Side-chain changes in a minibinder against a Proteus chaperone

The starting design is a 64-residue minibinder that lays its fourth strand alongside a strand of its target, a molecular chaperone from Proteus. All structures here are modeled, so every effect on binding is a prediction and not a measurement.

Target: MVKKIKFSLFALIFSLLNITLANASVGLETTRLIYNENDKSGSLVAFNNNKELNYLIQSWIVDKDNNISDEFIITPPVLKVQALNKNTLDITKIKETPNNKESLYWVNVKFIAPGNKNDENVLRYTIINKIKLIYRPTVLQDLIPEKAVEQLTVKTNNGFVSIYNPTGVYINLSGALEGDKKIETPSYIEPFSEIKVSANLNKSFSINYINDLGKVLSHKFN

Starting design: MKYRIEIYLDGKLVARKYVEGIPLDEAKKIAYKVAKKFMSNGKLVAKIFFTITPMKTEVEKEFN

Computed backbone of the complex, before any changes:
Amino acid sequence: MVKKIKFSLFALIFSLLNITLANASVGLETTRLIYNENDKSGSLVAFNNNKELNYLIQSWIVDKDNNISDEFIITPPVLKVQALNKNTLDITKIKETPNNKESLYWVNVKFIAPGNKNDENVLRYTIINKIKLIYRPTVLQDLIPEKAVEQLTVKTNNGFVSIYNPTGVYINLSGALEGDKKIETPSYIEPFSEIKVSANLNKSFSINYINDLGKVLSHKFN
Amino acid sequence: MKYRIEIYLDGKLVARKYVEGIPLDEAKKIAYKVAKKFMSNGKLVAKIFFTITPMKTEVEKEFN
Repeated sequence: MVKKIKFSLFALIFSLLNITLANASVGLETTRLIYNENDKSGSLVAFNNNKELNYLIQSWIVDKDNNISDEFIITPPVLKVQALNKNTLDITKIKETPNNKESLYWVNVKFIAPGNKNDENVLRYTIINKIKLIYRPTVLQDLIPEKAVEQLTVKTNNGFVSIYNPTGVYINLSGALEGDKKIETPSYIEPFSEIKVSANLNKSFSINYINDLGKVLSHKFN
Repeated sequence: MKYRIEIYLDGKLVARKYVEGIPLDEAKKIAYKVAKKFMSNGKLVAKIFFTITPMKTEVEKEFN
């Protein structure tokens, strides 16, 4: 009994240590991109902290419906990132978008390890990172997320809370709270749109939103 | 971390499973175990979706 308990504790500690050593070594330096109307281009840095492996990256931009974007291009679409190095991807707007609201896209960056592998390593997967690209017209440049959330309105309807966004900016969400209860939300509230969540306002109700720098902030409605 | 695991056979979704509170490598092992039930001569792909707020991440593997 005691021997089995001690062995299990050592295995748990060893497993936790191994988890930390197995962290991914490729990725993006930023977690979303704001493209202002007056920008000539946007930039995105892909890094490779692997000591030995060079990675090939493939990149593409889709709209919120997951169709290849007509409005933005990312260059180069294929790029090698050498071991212990990083490279910049450029994003350029090539087609008009609405001028009274933000437009939302997703930048996809796929990291492909070298080699022709039909390997059976069950832990070797290809990684795709997906970040928001938000186009911001100049008329909205001062309506930052922290200000836009102050304009949200809420209504309660028999077990639901409707949150209405009267602004031209996206409200990017990472959840909500009813008291201490976590409430799931969509990824965003579109400009001039509402969402419904299963909650009520008889307790404190707040959303977690994400600012332009990728920081998670809270906005309390009551 | 919350993971959504999906298994595709010849591009068709054949299984979906949600797991949480485990490391990614354990989610990968679970995805393999689920995919193994659908092994065939077809193209078998496991995908794992998760979010490191605000970035969405997908990892995928094709089995042969």

Binder K56, E58 and E60 form backbone hydrogen bonds with target K130, I128 and T126, respectively. The binder's preceding loop rests against target T31 and I210, while its first helix covers target L123 and Y125. Each candidate modifies the best design so far, initially this one, and is compared with it.

The first candidate changes K to S at position 61, in the fourth strand. The lysine lies against target Y125 and hydrogen-bonds to the backbone of target N121 and R124. Predicted binding is far weaker. No reliable pose emerges; serine may be too small and polar to replace the lysine's packing.

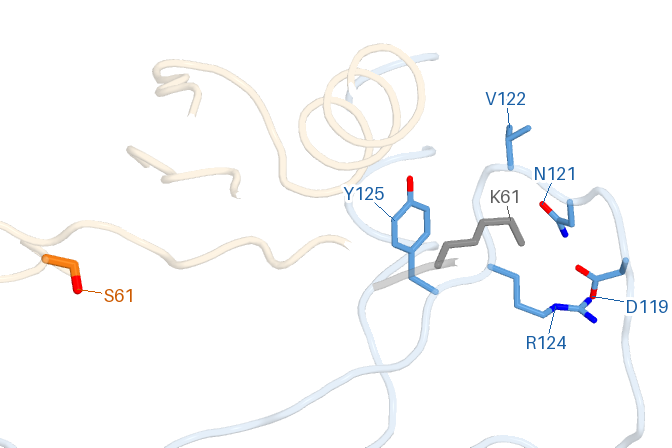
K to S at position 61, overlaid on the earlier pose near target N121, R124 and Y125, with the old side chain gray, the new one orange and target residues blue. Only one of the repeated predictions is pictured each time, with dashes for its possible hydrogen bonds; a bond that most other predictions lack is treated as absent in the text.

Another candidate replaces the same lysine, changing K to I at position 61. It ranks far higher and becomes the best design so far. The isoleucine packs against target V122 and Y125, and the pose shifts. Binder E62 gains backbone hydrogen bonds with target L123 and R124, while binder K28 loses its bonds to target L123 and Y125. A sizable nonpolar side chain probably suits this patch and lets the strand pairing extend.

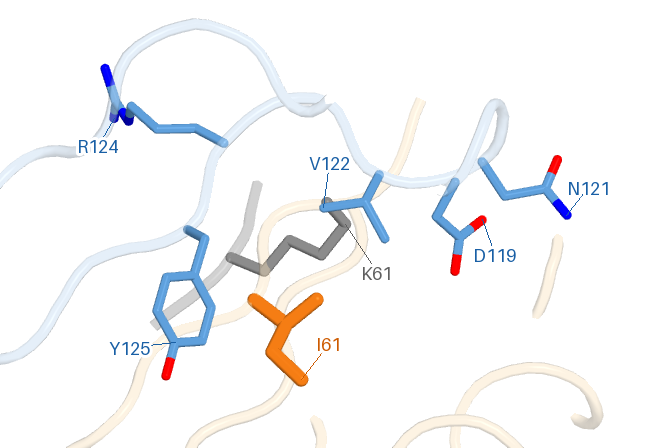
K to I at position 61, beside target V122 and Y125.

Next come Y to W at position 32, in the first helix, and T to G at position 57, in the fourth strand. The old residues hydrogen-bond to target N121 and N129, respectively. The pair ranks far worse and cannot be placed with confidence. Tryptophan's bulk or glycine's flexibility could be responsible.

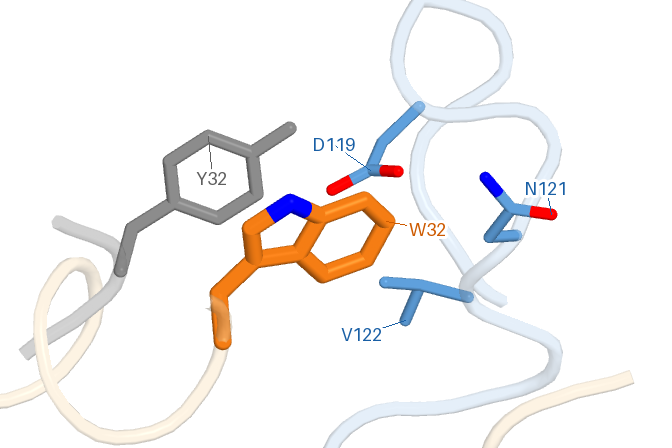
Y to W at position 32, near target N121 and V122.

The mutation L to Y at position 24 alters a helix residue with no consistent target contact. Predicted binding is about the same, so leucine stays. The tyrosine hydrogen-bonds to target Y125, but this bond and small packing changes along the strand bring no evident benefit.

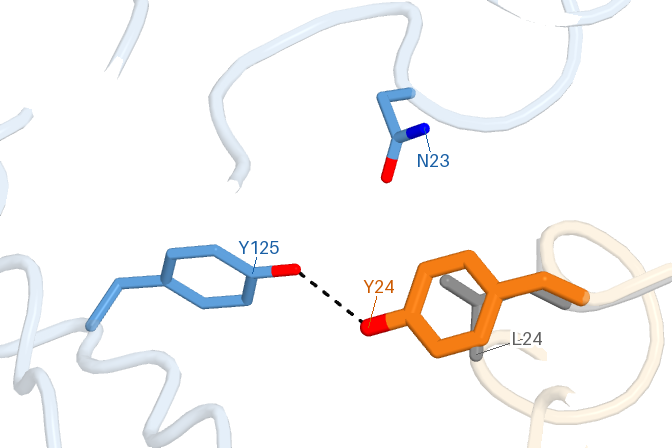
L to Y at position 24, with target N23 and Y125.

The next candidate combines Y to L at position 32 with P to L at position 54. The tyrosine bonds to target N121, and the loop proline touches target T31 and I210. This combination ranks lower. In a shifted pose, binder L32 only grazes target V122 and Y125, while binder L54 meets target I210, G214 and V216. The lost hydrogen bond may matter, but neither mutation is isolated.

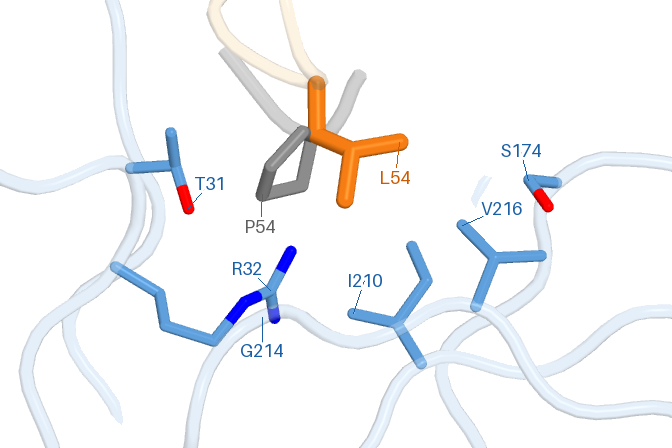
P to L at position 54, near target I210, G214 and V216.

In the fourth strand, E to I at position 58 accompanies E to I at position 60. The glutamates pair through their backbones with target I128 and T126, and binder E58 also packs against that isoleucine. The change is expected to hurt greatly. Isoleucine usually favors strands, and without a dependable pose, contacts cannot explain the loss.

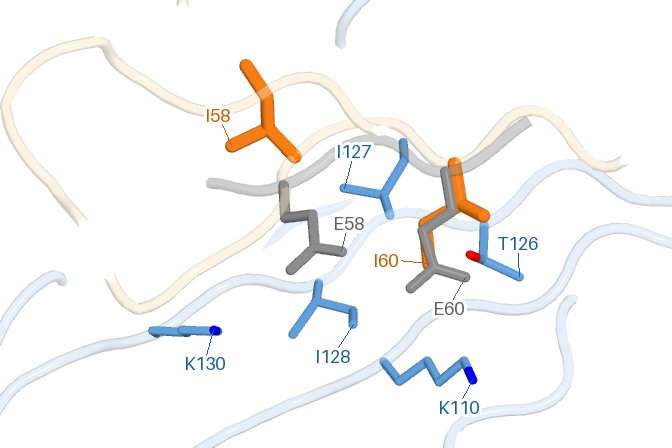
E to I at positions 58 and 60, overlaid on the earlier pose by target T126 and I128.

Back in the helix, D to L at position 25 replaces a residue that now has no steady partner on the target. The ranking is essentially unchanged, and aspartate stays. The leucine reaches target L21, outside the main site, where extra packing seems to offer little.

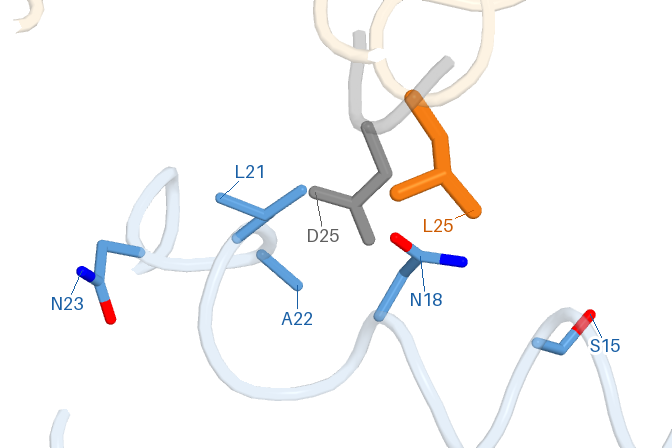
D to L at position 25, near target N18 and L21.

Another candidate pairs F to Y at position 50 with K to E at position 56. The phenylalanine, in the third strand, makes no lasting target contact; the lysine leans on target W106 and pairs with the backbone of target K130. Predicted binding is much weaker. The tyrosine gains no contact, and the glutamate keeps the backbone bond but loses target W106. That loss, or a disturbance within the binder from the added hydroxyl, could explain the drop.

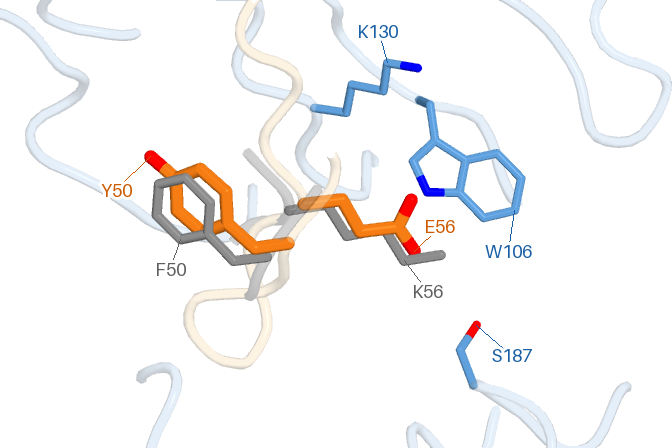
F to Y at position 50 and K to E at position 56, with target W106 and K130.

Next, K to W at position 28 joins M to H at position 55. The helix lysine only brushes target Y125, whereas the strand methionine nestles against target N129 and I131. The candidate ranks far lower, with no trustworthy pose. Either ring might fit poorly where a flexible chain sat.

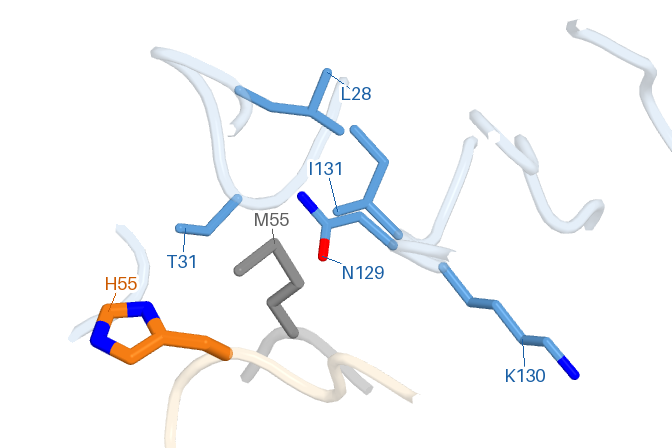
M to H at position 55, overlaid on the earlier pose near target N129 and I131.

The following candidate changes P to D at position 54 and F to Y at position 63. The proline contacts target T31 and I210, and the phenylalanine, in the fourth strand, contacts target V122. Predicted binding is stronger, and both mutations enter the best design so far. The pose shifts, and the aspartate forms salt bridges with target R32 and K132 while still touching target I210. The tyrosine only skims the target, so charge pairing is the likelier cause, though this comparison cannot separate the mutations.

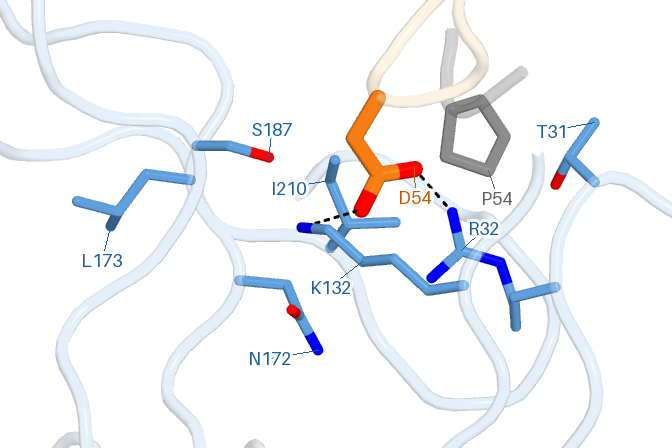
P to D at position 54, with target R32, K132 and I210.

The mutation I to M at position 61 revisits the contact with target V122 and Y125. It ranks about level, so isoleucine remains. Methionine touches the same residues, suggesting that nonpolar bulk matters more here than exact shape.

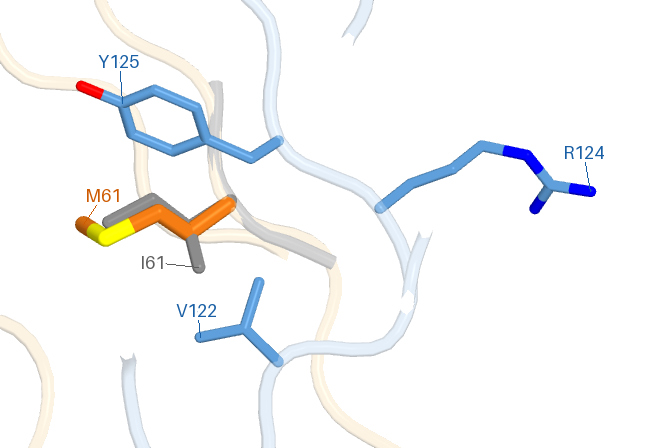
I to M at position 61, beside target V122 and Y125.

Nearby in the strand, V to N at position 59 replaces a valine lying against target Y125. Predicted binding hardly changes, and valine is kept. Asparagine preserves the packing and adds a hydrogen bond to that tyrosine, perhaps just repaying the cost of shedding water.

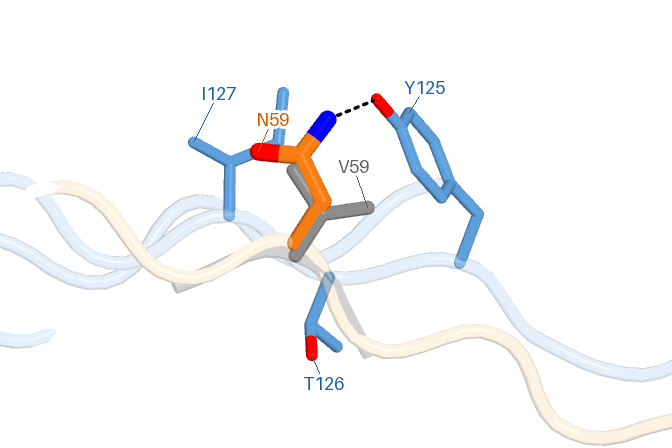
V to N at position 59, near target Y125 and I127.

The same contact with target Y125 is altered by V to I at position 59. The rank holds steady, and valine again stays. Isoleucine also reaches target I127, so the site appears to accept a larger side chain without rewarding it.

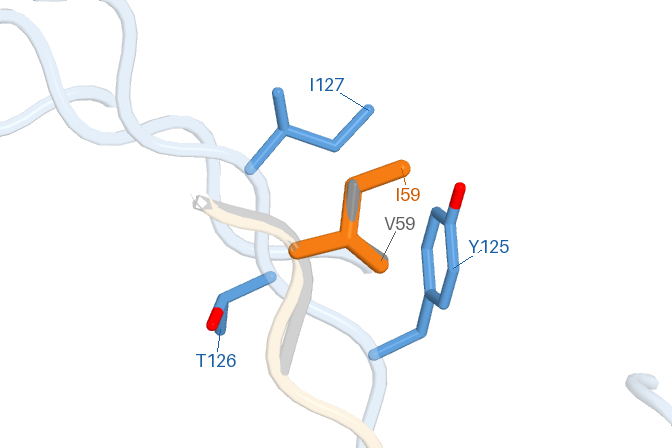
V to I at position 59, near target Y125 and I127.

In the loop, D to V at position 54 replaces the aspartate paired with target R32 and K132. This mutation is expected to hurt severely. Valine touches target T31 and I210 but cannot form salt bridges, supporting the idea that the charge contributes.

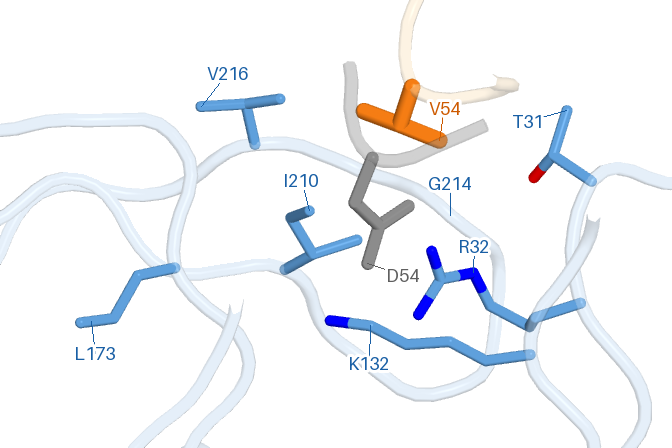
D to V at position 54, among target T31, R32, K132 and I210.

Now K to E at position 56 appears alone, replacing a lysine that rests on target W106 and K130. Predicted binding is similar, and lysine is retained. Glutamate keeps the tryptophan contact and backbone bond, and adds a salt bridge to target K130. This casts suspicion on binder Y50 in the earlier pair, although the surrounding design has since changed.

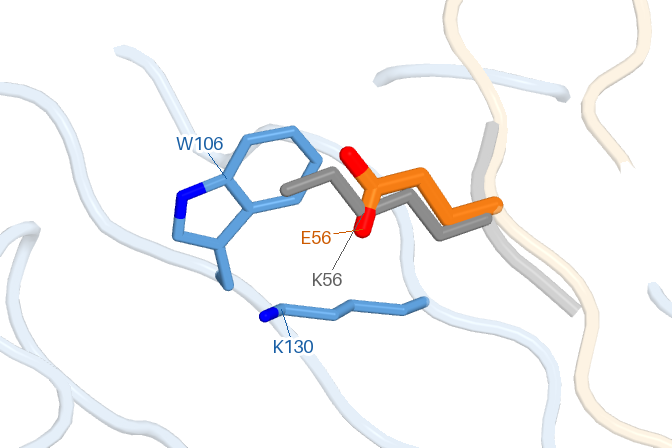
K to E at position 56, with target W106 and K130.

Another candidate makes D to L at position 54 and E to L at position 58. The aspartate bridges to target R32 and K132, and the glutamate lies against target I128. It ranks about the same and is not carried forward. Binder L54 packs against target I210 and G214, binder L58 keeps the glutamate's contacts, and neighboring residues reach target L28 and I127. Nonpolar packing may offset the lost salt bridges, including that between binder K2 and target E184.

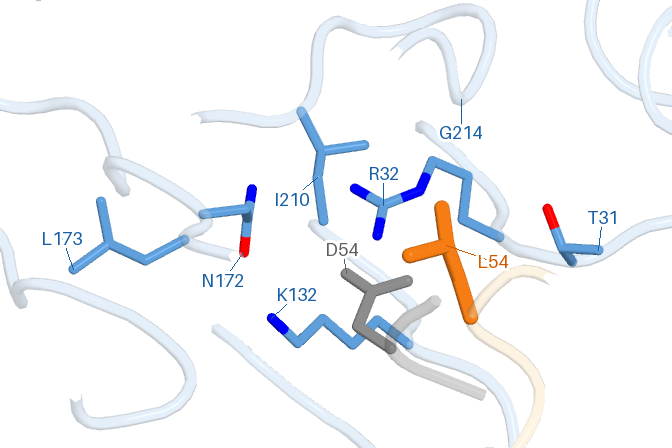
D to L at position 54, near target R32, K132, I210 and G214.

The mutation E to I at position 60 alters a residue paired with the backbone of target T126. It ranks better and is kept. Isoleucine preserves that bond and adds packing against the threonine, a plausible source of the gain. The earlier double-isoleucine result may therefore reflect position 58, the combination or the different background.

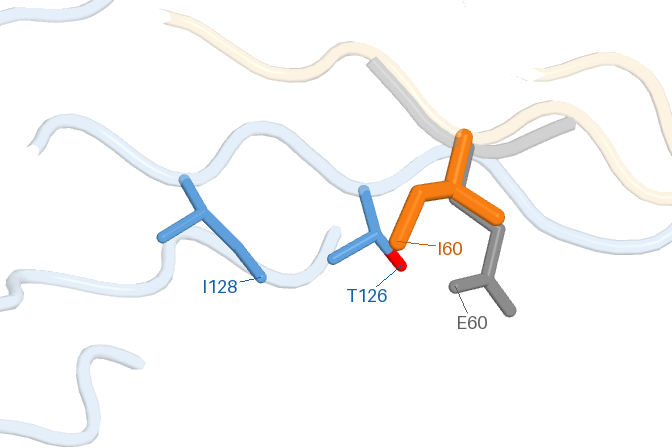
E to I at position 60, beside target T126 and I128.

This candidate is the best overall and ranks far higher than the start, with a confidently predicted interface. It carries P to D at position 54, E to I at position 60, K to I at position 61 and F to Y at position 63.

Final design: MKYRIEIYLDGKLVARKYVEGIPLDEAKKIAYKVAKKFMSNGKLVAKIFFTITDMKTEVIIEYN

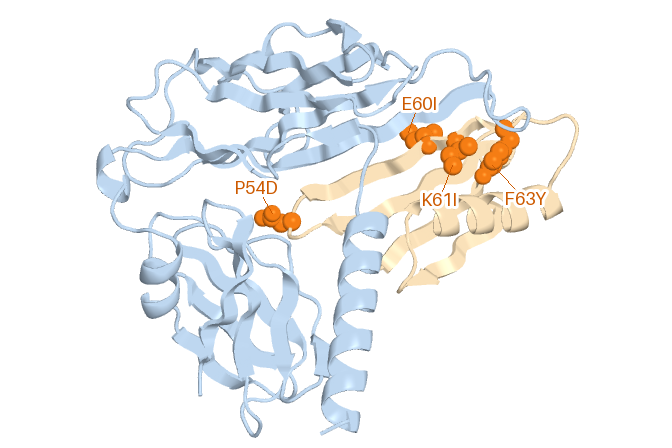
The final complex, with the target pale blue, the binder pale orange and side chains that differ from the start as orange spheres.

The predictions favor a binder strand paired with the target's backbone from L123 to K130. Along it, they favor isoleucine or methionine at position 61 against target V122 and Y125, and isoleucine at position 60 against target T126. At binder position 54 they favor aspartate facing target R32 and K132, although leucine matches it when position 58 is also leucine. Binder position 56 accepts lysine or glutamate, and position 59 accepts valine, isoleucine or asparagine. Added helix contacts at positions 24 and 25 bring little, and the value of binder Y63 remains unresolved.

The predictions argue against serine at position 61 and valine in place of aspartate at position 54. Keeping binder K28, Y32, F50, M55 and T57, and avoiding isoleucine at position 58, is the cautious choice, though that evidence comes only from paired mutations.